# Nanobody mutations against a Spirosoma 3-hydroxyacyl-ACP dehydratase

This site on Spirosoma 3-hydroxyacyl-ACP dehydratase posed a problem of mixed chemistry: a binder had to cover nonpolar helical surfaces while accommodating nearby polar and basic groups. All structures and outcomes here were computed predictions, not assay results.

Target sequence: MQPFLHQTGFYTIRTCTGDRQQLRATICFNRDHTIYAGHFPDRPITPGVCLYQLVKEIGMLGWQLPLRLLRAGSMKFLRLVPPTDPDIIVSLRADWTDETTVSVAATVQSGEHVAGKFQVVFSTLSYS

Starting nanobody: EVQLVESGGGLVQAGGSLRLSCVASGITGGLLFMAWYRQPPGNERDWVATIIVDITLYADSVKGRFTVSRDNAKNTLYLQMNSLEPEDTATYYCWDAVTDIWGQGTLVTVSS

Numbering is sequential along each chain, not by an antibody scheme. Initially, binder F33 lay against target F4, L5, V49 and Q53, and binder W47, T50 and W95 also met F4. CDR2 covered target T34, I35, G38 and H39, while the CDR3 backbone hydrogen-bonded to target Y52 and K56.

## Round 1: D to S at position 54

Changing D to S at position 54 in CDR2 scored above the starting design and was carried forward. It removed a negative charge, but neither residue held a steady target contact, leaving the gain unexplained.

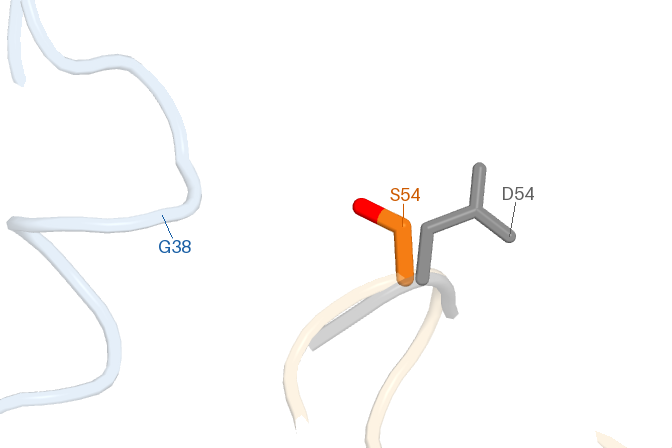
D to S at position 54 near target G38, with the old side chain gray, the new one orange and target residues blue. Only one of the repeated predictions is pictured each time, with dashes for its possible hydrogen bonds; the discussion ignores those that don't recur across predictions.

## Round 2: V to H at position 53

V to H at position 53 scored far below the best design so far. Both residues only grazed target P47 and V49. Contacts did not explain the drop, though a polar ring may suit these nonpolar neighbors poorly.

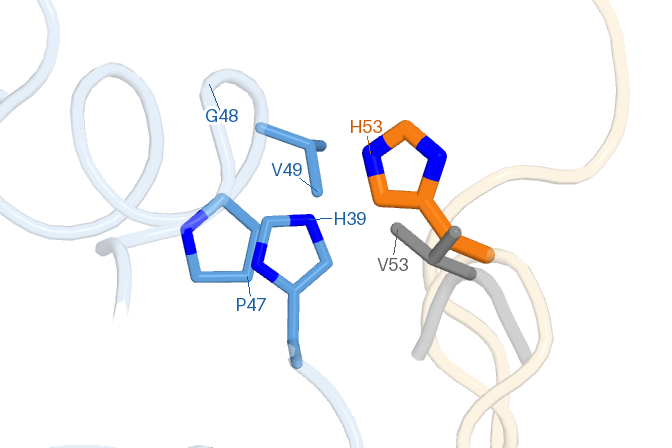
V to H at position 53, with target H39, P47 and V49.

## Round 3: I to Q at position 55

The design with I to Q at position 55 scored well below the best design so far. Isoleucine had rested against target I35, G38 and H39. Glutamine lost H39 but reached target T34 and hydrogen-bonded to its backbone, while binder V53 gained target P47. The new bond apparently could not compensate for burying an amide in place of hydrocarbon.

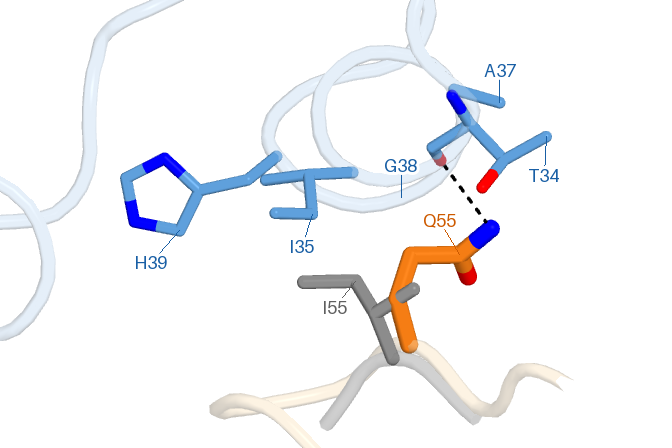
I to Q at position 55, with target T34, I35, G38 and H39.

## Round 4: I to K at position 55, T to D at position 99

Together, I to K at position 55 and T to D at position 99 scored far lower than the best design so far. Lysine kept target I35 and hydrogen-bonded to the target A37 backbone, but lost G38 and H39. In CDR3, aspartate merely brushed target R68 and L69, as threonine had, and binder T28 gained L69. Neither mutation could be blamed individually.

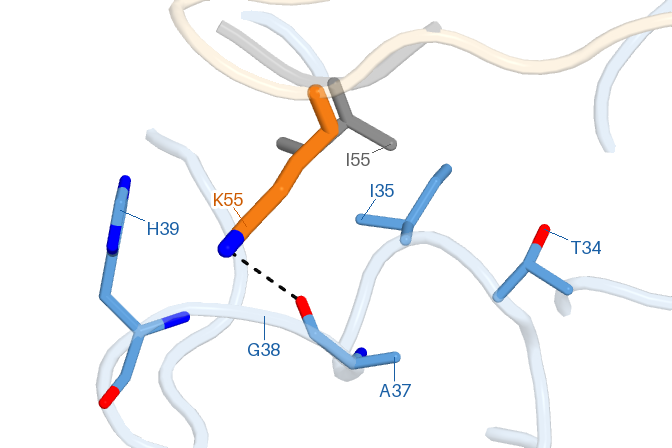
I to K at position 55, with target I35, A37, G38 and H39.

## Round 5: D to Y at position 100

With D to Y at position 100, the design scored far below the best design so far and could not be docked reliably. Aspartate had lightly touched target K56, L67 and R68. Losing an acid beside basic residues, or adding a bulky ring, may have been responsible.

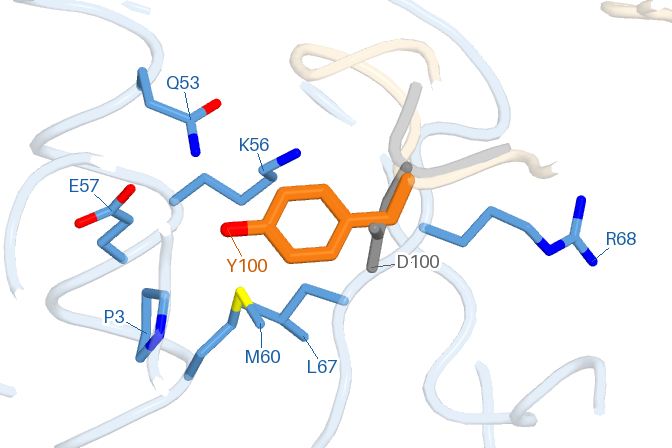
D to Y at position 100, overlaid on the earlier pose, with target K56, L67 and R68.

## Round 6: V to A at position 98

Shortening V to A at position 98 scored well below the best design so far. Valine had leaned against target Y52 and hydrogen-bonded to it through the backbone. Alanine instead formed a backbone bond with target L69, and binder L32 lost target V49. A methyl group was probably too small to hold the loop against the tyrosine.

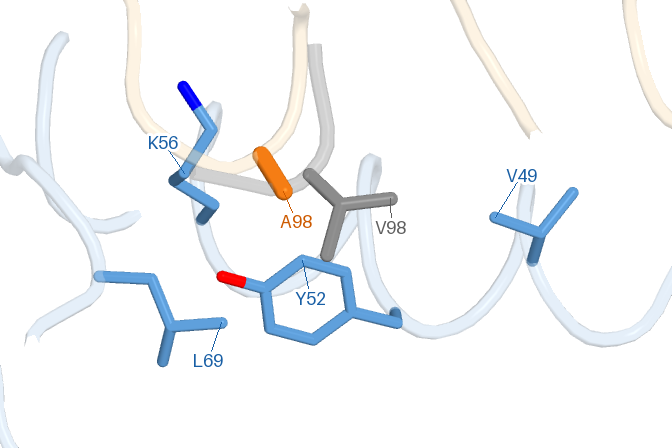
V to A at position 98, with target V49, Y52 and L69.

## Round 7: L to T at position 57

L to T at position 57 in CDR2 also scored far below the best design so far. Leucine had bridged target F4 and T34, whereas threonine only skimmed T34, although binder D100 gained target M1. The shorter, more polar side chain seemed unable to span this surface.

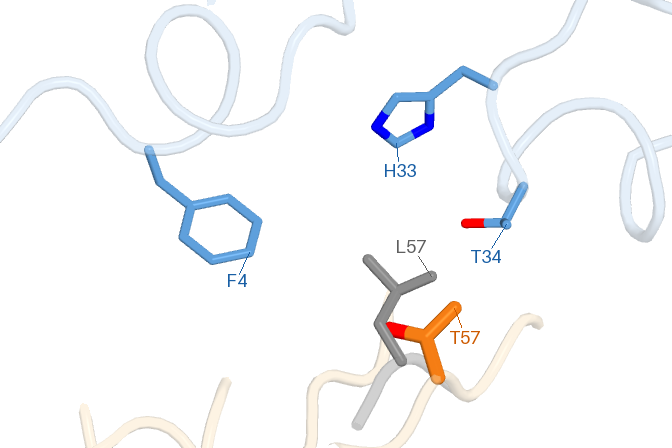
L to T at position 57, with target F4 and T34.

## Round 8: I to L at position 52, D to T at position 100

Combining I to L at position 52 with D to T at position 100 scored far below the best design so far, leaving the binding mode uncertain. Isoleucine had contacted target I35, and aspartate had sat near target K56 and R68. Altered branching, lost charge or both could have mattered.

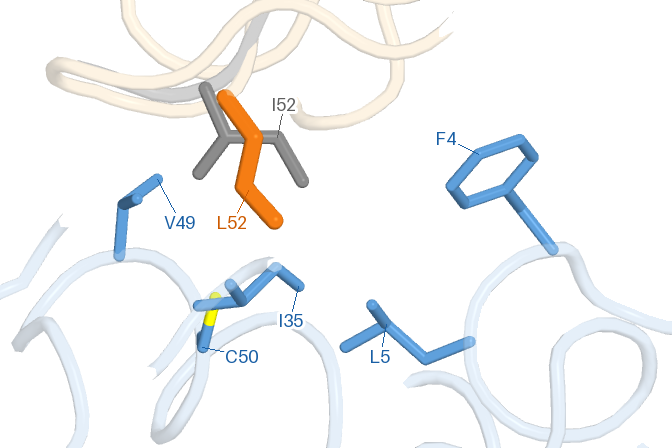
I to L at position 52, overlaid on the earlier pose, with target I35, V49 and C50.

## Round 9: F to K at position 33, W to V at position 95

The pair F to K at position 33 and W to V at position 95 scored far below the best design so far and gave no dependable placement. Both original rings had contacted target F4, with binder F33 also covering L5, V49 and Q53. Replacing them with a charge and a small side chain probably dismantled this nonpolar core.

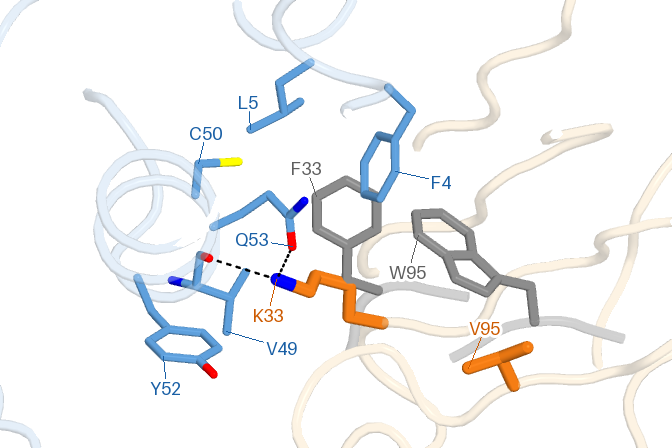
F to K at position 33 and W to V at position 95, with target F4, L5, V49 and Q53.

## Round 10: I to P at position 52

Mutating I to P at position 52 scored well below the best design so far, with no credible complex. Isoleucine had met target I35. Proline restricts the backbone and lacks an amide hydrogen, so it may have distorted CDR2.

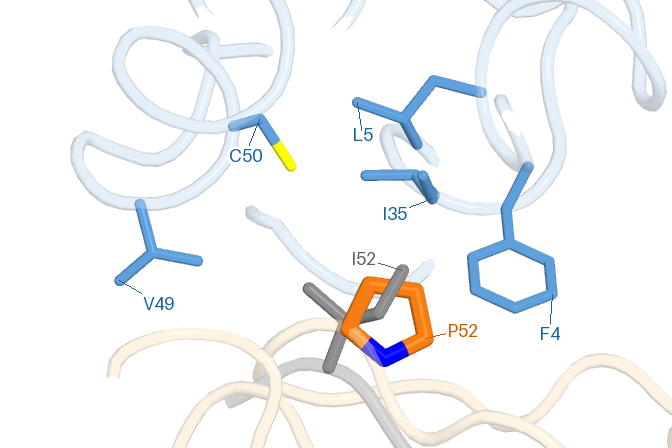
I to P at position 52, with target I35, V49 and C50.

## Round 11: V to I at position 98

V to I at position 98 scored about level with the best design so far and was not kept. Isoleucine preserved the packing and backbone hydrogen bond with target Y52 and also reached target V49. Valine apparently already supplied enough bulk.

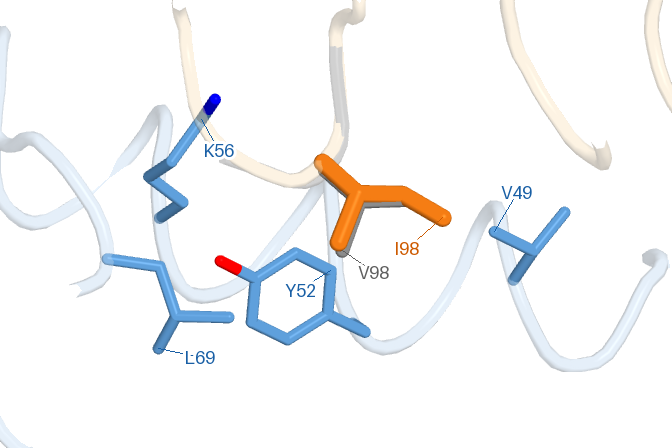
V to I at position 98, with target V49 and Y52.

## Round 12: I to V at position 52, V to L at position 53

Made together, I to V at position 52 and V to L at position 53 scored above the best design so far, and both were retained. Position 52 loosened its hold on target I35, only grazing it, V49 and C50. Position 53 turned glancing contacts with target P47 and V49 into close packing, while binder I55 exchanged target H39 for T34. Redistributing nonpolar bulk may have improved the fit, but neither mutation was tested alone.

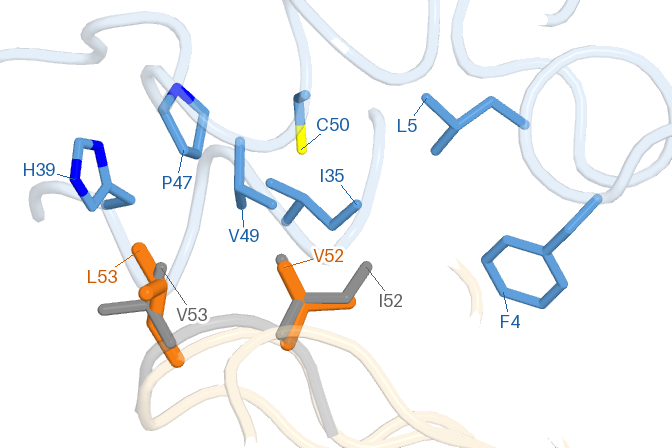
I to V at position 52 and V to L at position 53, with target I35, P47, V49 and C50.

## Round 13: A to D at position 97

The CDR3 mutation A to D at position 97 scored far below the best design so far, and no trustworthy pose emerged. Alanine had hydrogen-bonded to target K56 through its backbone. Despite that nearby positive charge, a carboxylate may have been too crowded or too buried here.

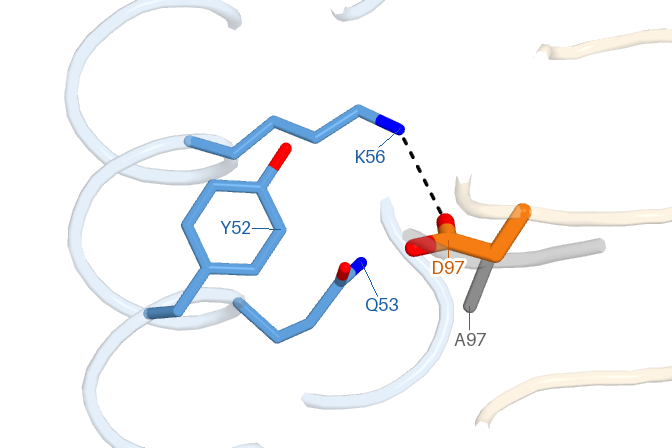
A to D at position 97, with target Y52, Q53 and K56.

## Round 14: A to Y at position 97

A to Y at position 97 likewise scored far below the best design so far. Tyrosine kept the backbone bond to target K56 and reached target F4, and binder D100 gained a salt bridge to K56 and contact with target R68. However, binder W95 lost F4, and binder L32 and L53 lost target V49. The ring appeared to displace more valuable packing.

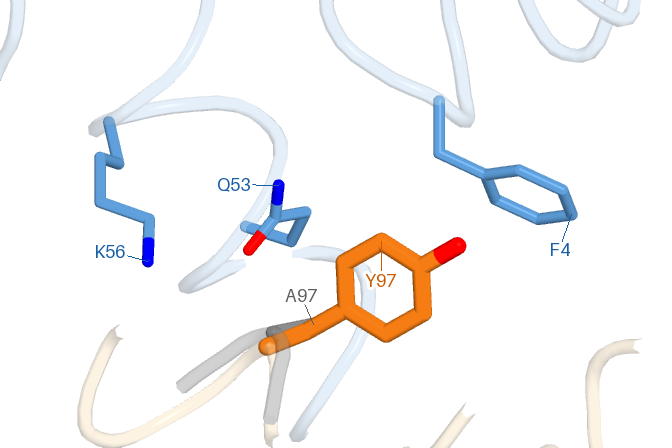
A to Y at position 97, with target F4, Q53 and K56.

## Round 15: I to F at position 55

Enlarging I to F at position 55 scored well below the best design so far. The pose shifted, and this position traded target T34 and G38 for T8, H33 and I35. Binder V52, L53 and W95 picked up target I35, H39 and M1, respectively, but binder L53 lost V49, L57 lost T34 and W95 lost F4. Shape evidently mattered here as well as hydrophobicity.

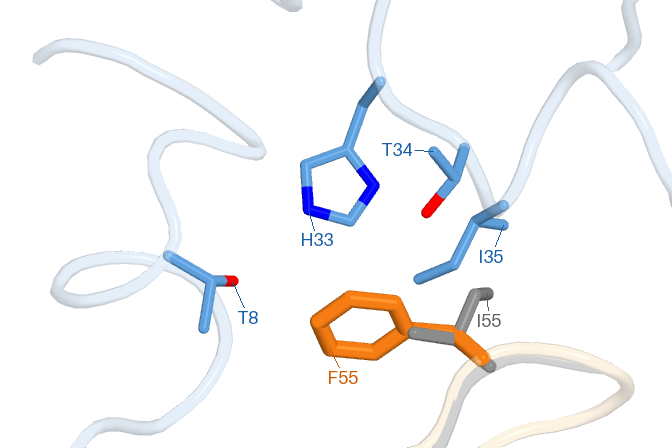
I to F at position 55, with the old binder overlaid on the new pose beside target T8, H33, T34 and I35.

## Round 16: I to K at position 55, L to A at position 57

Pairing I to K at position 55 with L to A at position 57 scored far below the best design so far and left the pose unresolved. Both original residues had touched target T34, and binder I55 also G38. Adding charge while trimming hydrocarbon probably weakened this patch, although the effects were not separated.

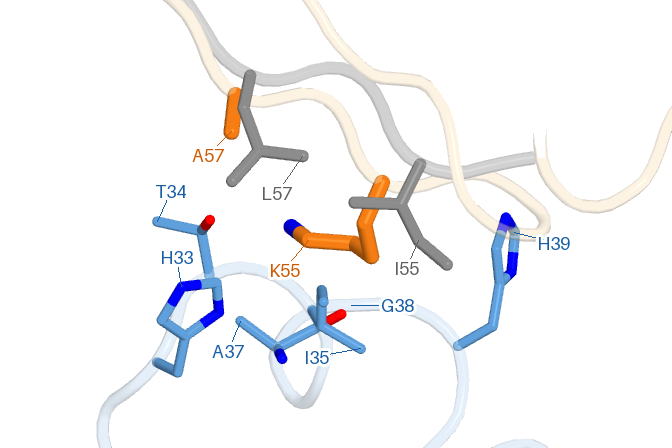
I to K at position 55 and L to A at position 57, with target T34, I35 and G38.

## Round 17: L to M at position 57

L to M at position 57 scored above the best design so far and was kept. Leucine had by then contacted only target T34, whereas methionine spanned F4, T34 and I35. Binder Y37 and W95 also gained target Q2, Y37 with a hydrogen bond. A longer, flexible nonpolar chain probably bridged the two helices better.

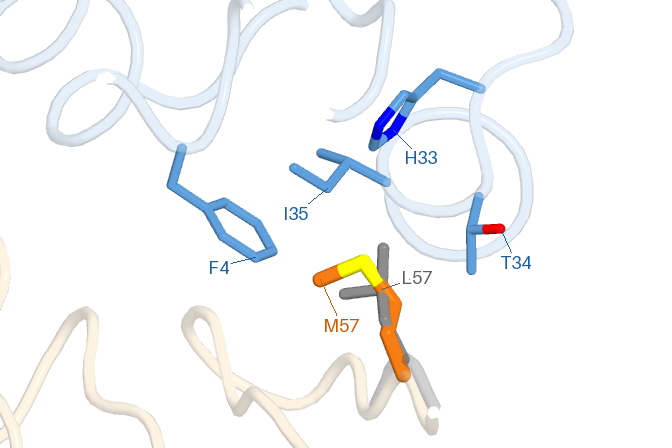
L to M at position 57, with target F4, T34 and I35.

## The final design and what the predictions favored

The overall best design carried V52, L53, S54 and M57. It scored far above the start, with a confidently predicted interface.

Final nanobody: EVQLVESGGGLVQAGGSLRLSCVASGITGGLLFMAWYRQPPGNERDWVATIVLSITMYADSVKGRFTVSRDNAKNTLYLQMNSLEPEDTATYYCWDAVTDIWGQGTLVTVSS

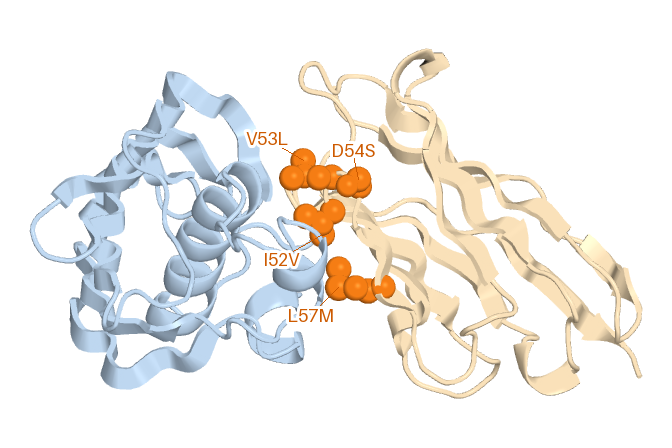
The final complex, with the target pale blue, the binder pale orange and side chains differing from the start as orange spheres.

The predictions favored a largely nonpolar interface around target F4 and V49, carried by binder aromatics F33, W47 and W95 and a closely fitted CDR2. That loop did best with valine at 52 paired with leucine at 53, serine at 54, isoleucine at 55 against target T34 and G38, and a long nonpolar chain at 57. In CDR3, they favored a small alanine at 97 and valine or isoleucine at 98, with backbone hydrogen bonds to target K56 and Y52, and retention of aspartate at 100.

They disfavored proline at binder position 52, histidine at 53, polar or aromatic replacements at 55, shortening 57 or 98, and an acid or large ring at 97. New hydrogen bonds or salt bridges did not rescue designs that gave up established nonpolar packing.